Nanobody variants against UDP-glucose 4-epimerase

The surface this nanobody covers on its target, UDP-glucose 4-epimerase, is built largely of loops, with parts of strands and helices among them. It mixes aromatic and other nonpolar side chains with serines, histidines and charged groups, so it offers both hydrophobic contact and hydrogen bonds.

The target sequence is: METDDTTTPPRGVLAAAPGLPGETNSRVALTQPALDLLRRLRGQHGPLMFHQSGGCCDGSSPMCYPAGDFITSEADVLLGVFDLDGEALEFWMSREQFEYWKHTHLTVDVVTGRGSGFSVEAPEGKRFLIRSRLMGS

The starting nanobody is: EVQLVESGGRLVRTGGSLRLSCAASGSTFSKLSMGWFRQAPGKEREVVALISPRRLLIWHADFVKGRFTISRDNAKNTVYLQMNSLKPEDTAVYYCAAHSPRTGEEYWGQGTQVTVSS

The two are predicted to dock like this:
Amino acid sequence: METDDTTTPPRGVLAAAPGLPGETNSRVALTQPALDLLRRLRGQHGPLMFHQSGGCCDGSSPMCYPAGDFITSEADVLLGVFDLDGEALEFWMSREQFEYWKHTHLTVDVVTGRGSGFSVEAPEGKRFLIRSRLMGS
Amino acid sequence: EVQLVESGGRLVRTGGSLRLSCAASGSTFSKLSMGWFRQAPGKEREVVALISPRRLLIWHADFVKGRFTISRDNAKNTVYLQMNSLKPEDTAVYYCAAHSPRTGEEYWGQGTQVTVSS
């Protein structure tokens, strides 16, 4: 049995529609565990959003907030919009972070463990994290 | 830089009440998420309550729900934890923490000891 070592990191099961003008390729996706957790959190907290403001490497954690709790501005880039069972869930990134990540595709995954206590998934003992790959390679 | 200073921790009897305060110094308190965390000896630090800058999230852990209430006074740059119906298992060092959604930075106080005696 052959392993498929030539594949990119685990792909998401739900790709976001591109948020940047003129782009047709999705920049961010959710794994199945991330999607399942978001459905549960949506039921608990209402509409949700993501914002990535920090992190330098694969495995950094985007923050998940109730929609509207983070006010976006010209300092932010909309990386993509997920259709979560018919409801938009926006993934935002600070413009500073986008300059770092602009050549990568991001997959939001979930692991058990302590992350930021301020993200809505933290009370469940979970954290969202980024898995990344170069786009177009 | 944000500095956080907790106060109000002390010895109280089971069933008693206590209010913790956390004064924040530095700019932009009104833009910070604030929280209370606690750590008992030999246990991992756990989140007790959270309050977001716009108060769209006010969350309390199930083990304190109905007994503890987080609040904030943006004019005084202060976050509070009102603790009622205290139990011996509430004994811990309580930490104030802040999170800047803009920068991703987190700030922590030094902690204040709460001891609940039977």
């Amino acid at each position: 049995m052959e392993t498929d070592d030539t594949t990119t990191p685990p792909r998401g099961v739900l790709a976001a529609a591109p948020g940047l003008p003129g782009e047709t390729n999705s920049r961010v996706a959710l794994t199945q565990p991330a999607l399942d957790l978001l459905r549960r959190l949506r039921g608990q907290h209402g509409p949700l959003m993501f914002h990535q403001s920090g992190g330098c490497c694969d495995g950094s954690s985007p923050m998940c907030y109730p929609a509207g709790d983070f006010i976006t501005s010209e300092a932010d880039v909309l990386l993509g919009v997920f259709d979560l069972d018919g409801e938009a869930l926006e993934f935002w990134m600070s413009r500073e972070q986008f300059e770092y990540w602009k050549h990568t595709h991001l997959t939001v995954d979930v692991v058990t463990g302590r992350g930021s206590g301020f993200s809505v998934e933290a009370p469940e003992g979970k954290r969202f994290l980024i898995r990344s790959r170069l786009m177009g390679s | 830089e944000v500095q956080l200073v907790e106060s109000g921790g002390r010895l109280v009897r089971t069933g008693g009440s206590l209010r913790l305060s956390c004064a924040a110094s530095g700019s932009t308190f009104s833009k910070l998420s604030m929280g209370w965390f606690r750590q008992a000896p030999g246990k991992e630090r756990e989140v007790v309550a959270l309050i977001s800058p716009r108060r769209l999230l006010i969350w309390h852990a199930d083990f304190v729900k109905g007994r503890f209430t987080i609040s904030r006074d943006n004019a005084k740059n202060t976050v509070y934890l009102q603790m009622n119906s205290l139990k011996p298992e509430d004994t811990a060092v309580y930490y104030c923490a802040a999170h800047s959604p803009r920068t991703g930075e987190e700030y922590w106080g030094q902690g204040t000891q709460v001891t609940v005696s039977s």

All structures and effects on binding described here are computed rather than measured, each outcome reflecting how a structure prediction model judges the interface. Residues are numbered sequentially along each chain, not by an antibody scheme. Each mutant is made from, and compared with, the best design so far, which at first is the starting nanobody.

What does L56K do in the binder's CDR2 loop? It is expected to reduce affinity. Binder L56 lies against target G68 and D69, and the lysine mutant cannot be placed on the target with confidence. A nearby aspartate evidently does not guarantee that a positive charge will help, and leucine's compact nonpolar surface may suit this spot better.

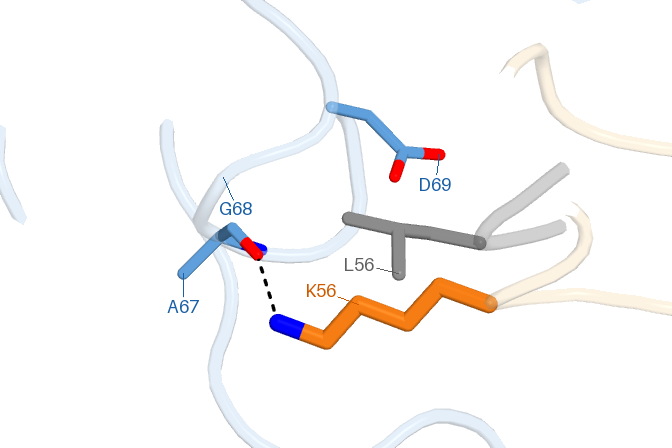
L56K is shown with target A67, G68 and D69, with the old side chain in gray, the new one in orange and target residues in blue. Each close-up shows one of several predicted models, with close polar atoms joined by dashes; some don't hold up in repeat predictions, and the text doesn't count them.

How does A97Y, at the base of CDR3, fare? Predicted binding is weaker. The methyl group of binder A97 rests against target F118, while the tyrosine mutant has no reliable modelled arrangement. A likely explanation is that the much larger side chain takes up room that the target's ring needs.

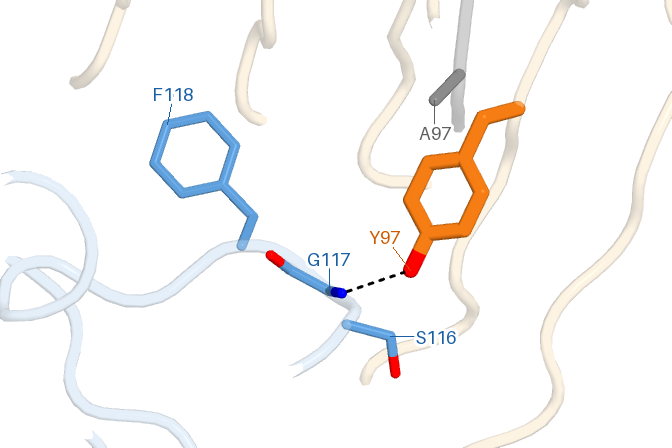
A97Y is shown with target S116, G117 and F118.

Does T103S in CDR3 make a difference? Predicted binding is about the same, and the replacement is not kept. Threonine and serine both only graze target S53, so threonine's extra methyl seems to add little. The backbone hydrogen bond from binder G104 to target S53 disappears without an evident cost.

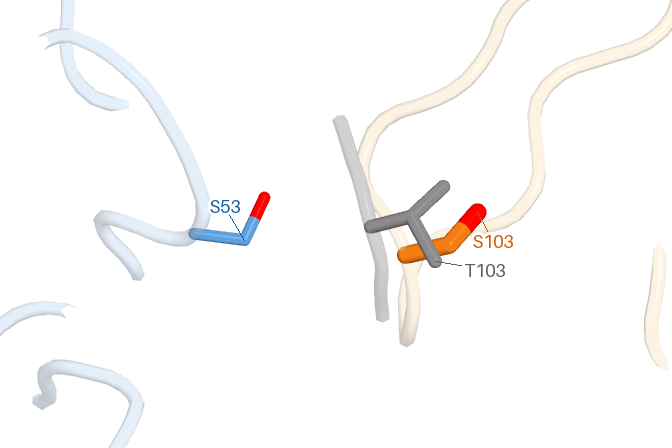
T103S appears beside target S53.

What happens with R54I in CDR2? Expected affinity hardly changes, so arginine stays. Isoleucine leans against target I71 just as arginine does, which suggests that this contact needs a hydrocarbon surface more than a positive charge. Elsewhere, binder W59 gains contact with target H45, and binder L56 loses contact with target D69.

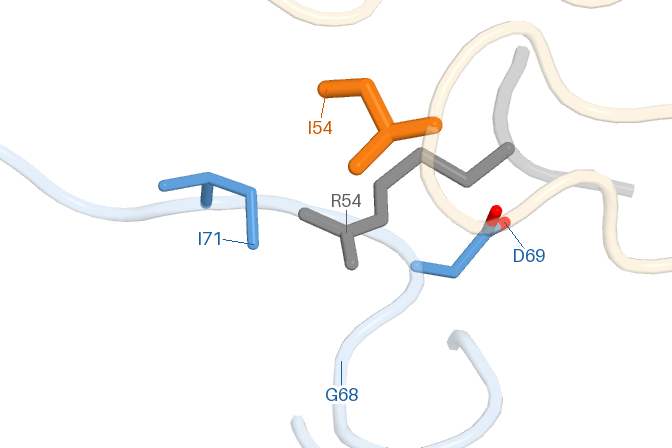
R54I is drawn with target G68, D69 and I71.

What about R54N at the same position? This mutant is predicted to bind worse. Where arginine meets target I71, asparagine leaves the placement of the binder uncertain. Asparagine is short and polar, and it may lack the nonpolar surface that both arginine's long stem and isoleucine supply.

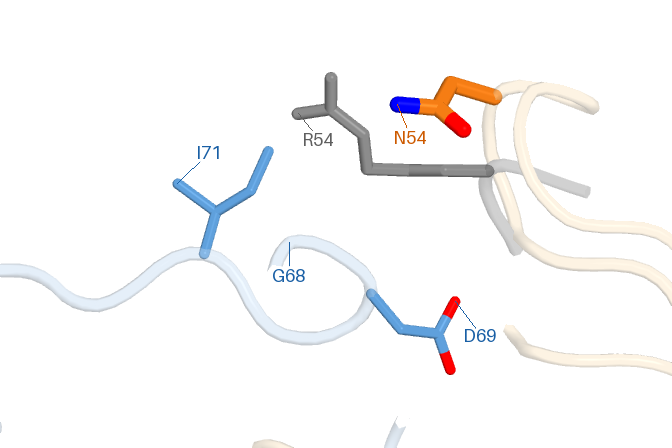
R54N is drawn with target G68, D69 and I71.

How does the design respond to G104H in CDR3? The replacement is expected to enhance affinity greatly, and this mutant becomes the best design so far. In the starting design, binder G104 offers only a backbone hydrogen bond to target S53. Histidine forms hydrogen bonds with target H51 and Y65 and settles against Q52, S53 and M63. Its ring, both flat and polar, appears to fill a partly polar space that glycine leaves empty.

Other contacts appear too. Binder P53 meets target D69, binder L57 meets target H45, and the backbone of binder P101 forms a hydrogen bond with target Y65.

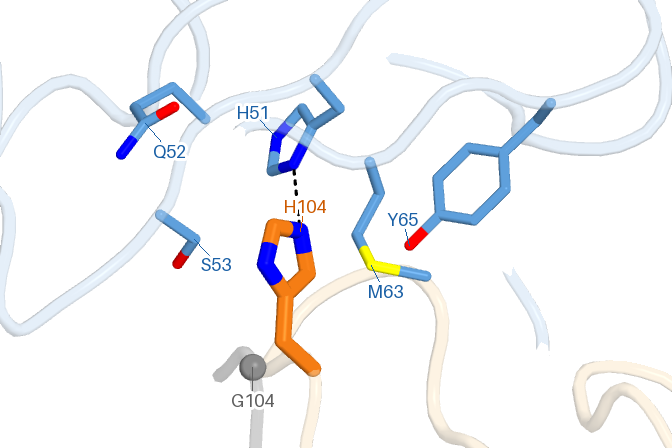
G104H is shown among target H51, Q52, S53, M63 and Y65.

What is the effect of P53Y in CDR2? Predicted binding stays level with that of the G104H design, and proline is retained. Binder P53 sits against target D69, whereas tyrosine only skims D69, F70 and I71. The backbone hydrogen bond to target D69 passes from binder R54 to binder L56. Binder F37 and E106 gain contact with target G117 and S116, respectively, while binder L57 parts from target H45. These gains and losses may roughly cancel.

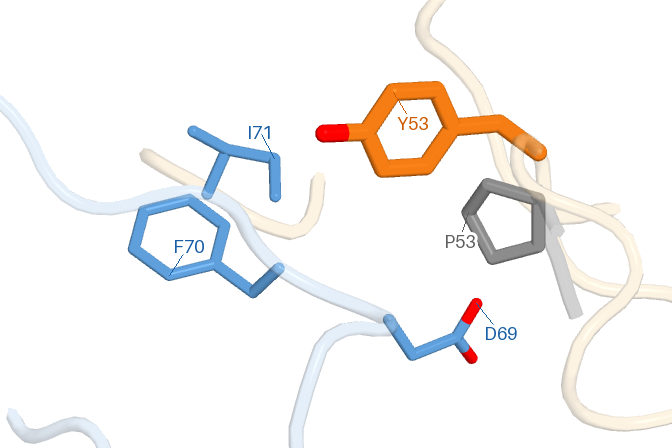
P53Y appears with target D69, F70 and I71.

How does L57F, also in CDR2, compare? It is predicted to bind better, and it joins G104H in the best design so far. Phenylalanine keeps leucine's contacts with target H45 and P66 and also reaches target V120. The broader ring probably covers more of this largely nonpolar patch, shielding it from water.

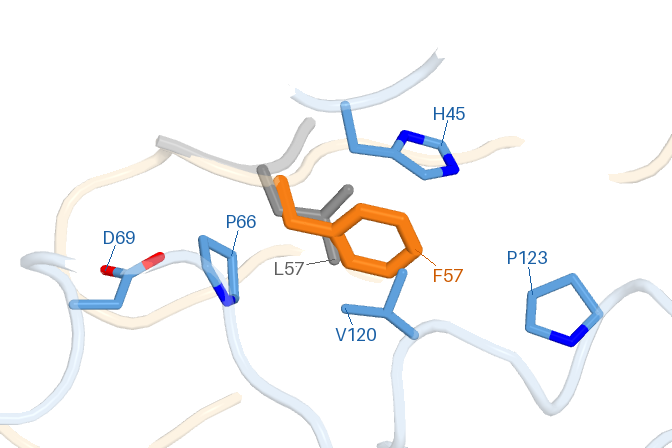
L57F is shown with target H45, P66, D69, V120 and P123.

What follows from S52Y in CDR2? Predicted binding is much weaker. Binder S52 forms a hydrogen bond with target D69. Tyrosine gives up that bond, lying against target P66 and D69 and bonding to the backbone of target F118 instead. Binder F37, V47 and W59 gain contact with target G117, P123 and H45, respectively, while binder L56 loses target P66. The added contacts do not rescue the mutant, perhaps because the bulky ring displaces a close polar pairing and shifts how the binder sits.

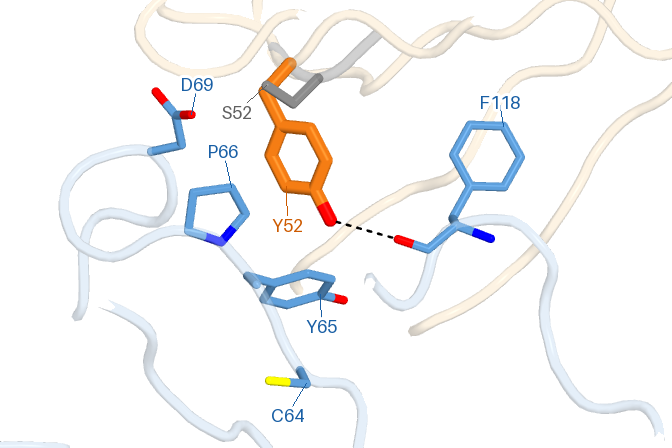
S52Y is drawn with target C64, Y65, P66, D69 and F118.

Does E106D in CDR3 alter the prediction? Expected affinity is essentially unchanged, and glutamate stays. Binder E106 forms a hydrogen bond with target S116 and touches target F118. Aspartate, one carbon shorter, keeps only the F118 contact, which suggests that the hydrogen bond contributes little.

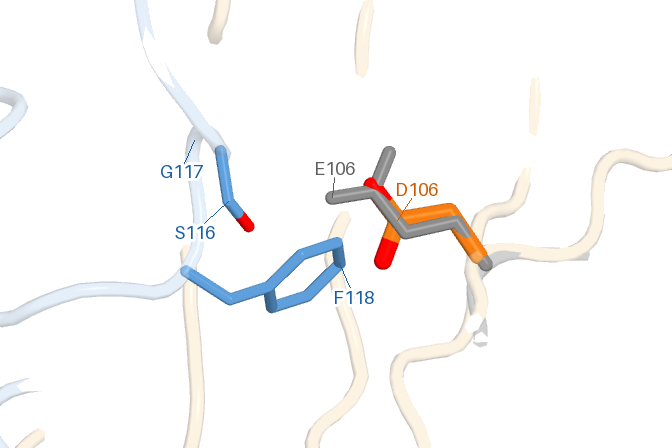
E106D appears with target S116, G117 and F118.

What does P101L do in CDR3? Predicted binding is stronger, making L57F/P101L/G104H the best design so far. Leucine preserves proline's backbone hydrogen bond to target Y65 and its contacts with target Y65 and F70, and it extends to target D69 as well. The longer side chain may fit more fully against these residues, though freeing the backbone from proline's ring could also play a part.

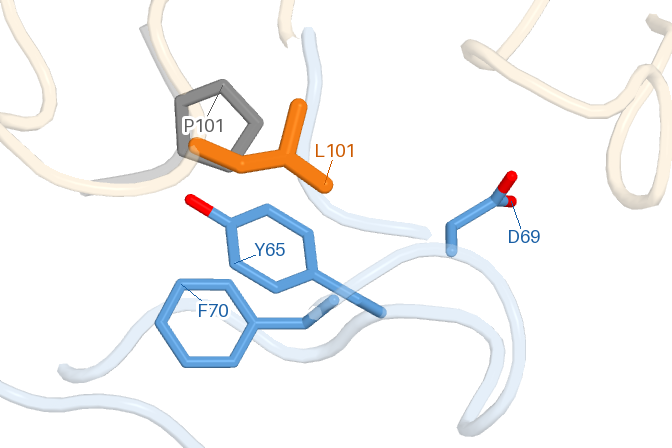
P101L is shown with target Y65, D69 and F70.

How does R54D in CDR2 turn out? It is expected to reduce affinity sharply. In the best design so far, the side chain of binder R54 donates hydrogen bonds to the backbone of target G68 and D69 and lies along target I71, while its own backbone bonds to D69. With aspartate, no dependable model of the complex emerges. A short acidic side chain cannot donate those bonds, offers I71 little, and may be repelled by target D69.

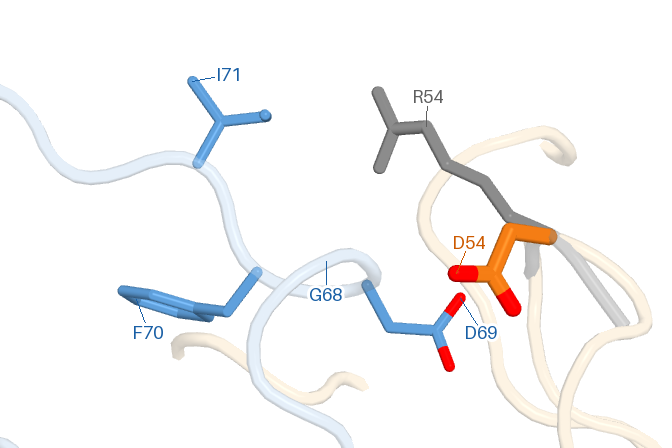
R54D is shown with target G68, D69, F70 and I71, with the mutant laid onto the earlier design's pose.

What comes of T103Q in CDR3? The mutant is predicted to bind about equally well and is not carried forward. Glutamine, like threonine, makes only glancing contact with target S53. Together with the serine result, this suggests that binder position 103 is peripheral and accepts polar side chains of different lengths.

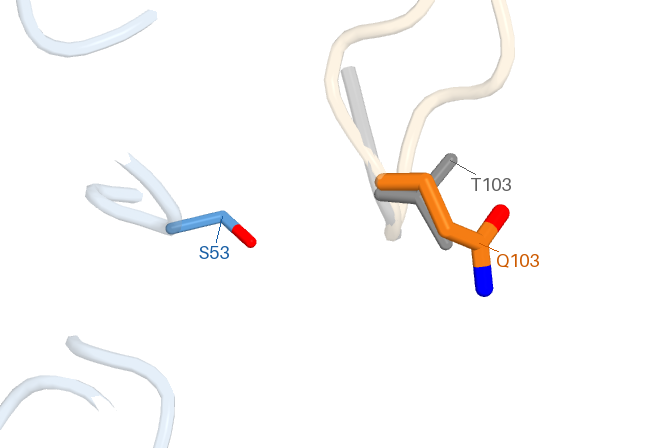
T103Q appears beside target S53.

What is the outcome of S52R in CDR2? This mutant is predicted to bind far worse. Arginine exchanges serine's hydrogen bond to target D69 for a salt bridge and also bonds to the backbone of target F118. Its neighbours lose out, however: binder P53 leaves target D69, and binder R54 loses both its backbone bond to D69 and its contact with target I71. As with tyrosine, the likely trouble is too much bulk in a tight space, even though the charges match.

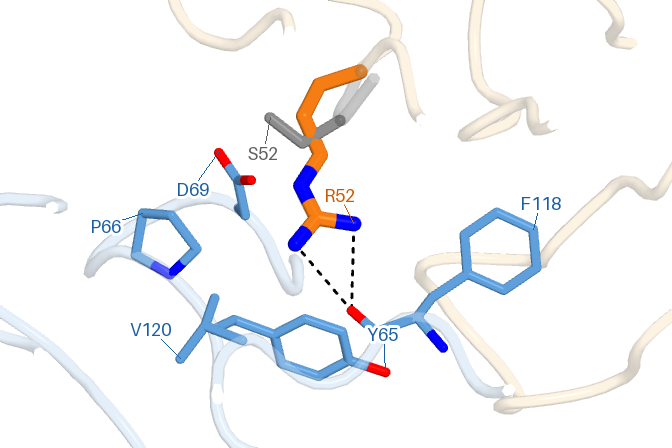
S52R is drawn with target Y65, P66, D69, F118 and V120.

How does A98P, near the base of CDR3, perform? A large drop in affinity is expected. Binder A98 only brushes target F118, and the proline mutant cannot be positioned reliably. So faint a contact does not explain the result. Proline restricts the backbone and removes its amide hydrogen, so it may distort the stretch that supports CDR3.

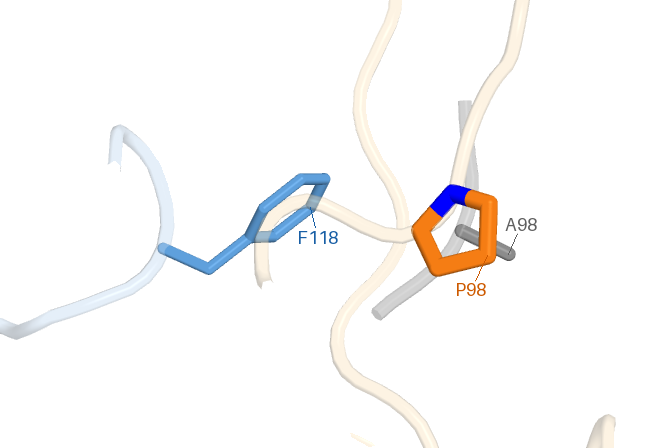
A98P is shown with target F118, with the mutant laid onto the earlier design's pose.

What does R54G do in CDR2? Predicted binding is weaker. Glycine retains the hydrogen bond from the binder's backbone to target D69, but arginine's side-chain bonds to the backbone of target G68 and D69 are gone, as is its contact with target I71. Since isoleucine is tolerated in the starting design, the missing I71 contact may matter most, although glycine could also loosen the loop.

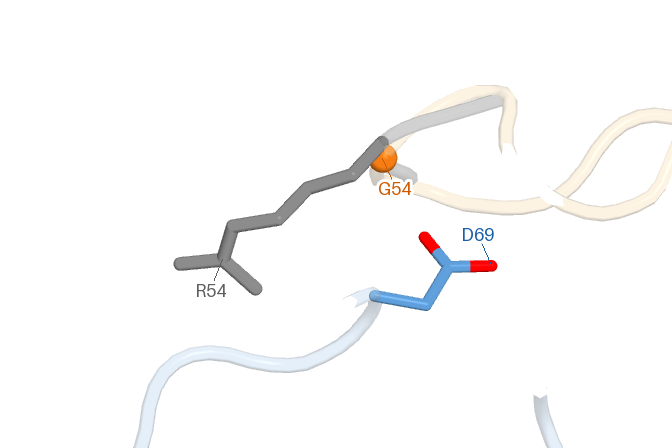
R54G is shown with target D69, with the old binder laid onto the new pose.

How does A98F in CDR3 fare? It is expected to reduce affinity. Despite its size, phenylalanine has no more than the marginal contact with target F118 that alanine has, so the contacts leave this result unexplained. Taken with the proline result, it hints that alanine suits the binder's own structure here.

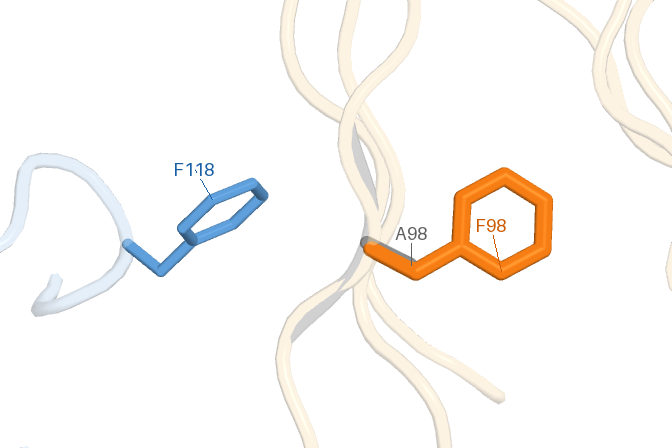
A98F appears beside target F118.

The best design overall is L57F/P101L/G104H. It is predicted to bind far better than the starting nanobody, and its interface is modelled with confidence.

Its sequence is: EVQLVESGGRLVRTGGSLRLSCAASGSTFSKLSMGWFRQAPGKEREVVALISPRRLFIWHADFVKGRFTISRDNAKNTVYLQMNSLKPEDTAVYYCAAHSLRTHEEYWGQGTQVTVSS

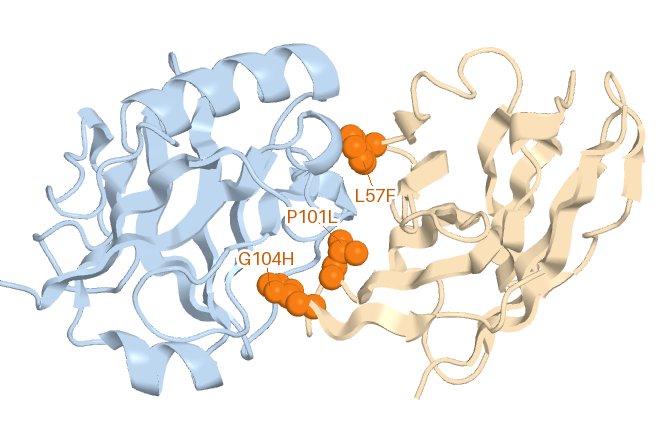
The whole final complex is shown with the target in pale blue, the binder in pale orange and the side chains changed by L57F/P101L/G104H as orange spheres.

What does this target want from a binder? The predictions favor fuller side chains where they extend existing contacts. The largest predicted gain comes from histidine at binder position 104, which in the final model bonds to target H51 and fits against Q52, S53 and M63. The predictions also favor phenylalanine at binder position 57, spanning target H45, P66 and V120, and leucine at binder position 101, against target Y65, D69 and F70.

These additions build on a modelled core in which binder S33, F37, L50, A97, H99 and E106 surround target F118. Binder H99 also bonds to target Y65, and binder R102 and E44 form salt bridges with target D76 and R114, respectively, though no mutant tests these pairings. Around target D69 and I71, the predictions favor a small hydrogen-bonding serine at binder position 52, leucine at 56, and a side chain with substantial hydrocarbon surface, such as arginine, at 54.

Binder positions 53, 103 and 106 accept the replacements tried with little predicted change. The predictions argue against bulky residues at binder positions 52 and 97, proline or phenylalanine at 98, lysine at 56, and asparagine, glycine or especially aspartate at 54. A new salt bridge or hydrogen bond is not enough for a predicted gain when the side chain that makes it appears to unsettle its neighbours.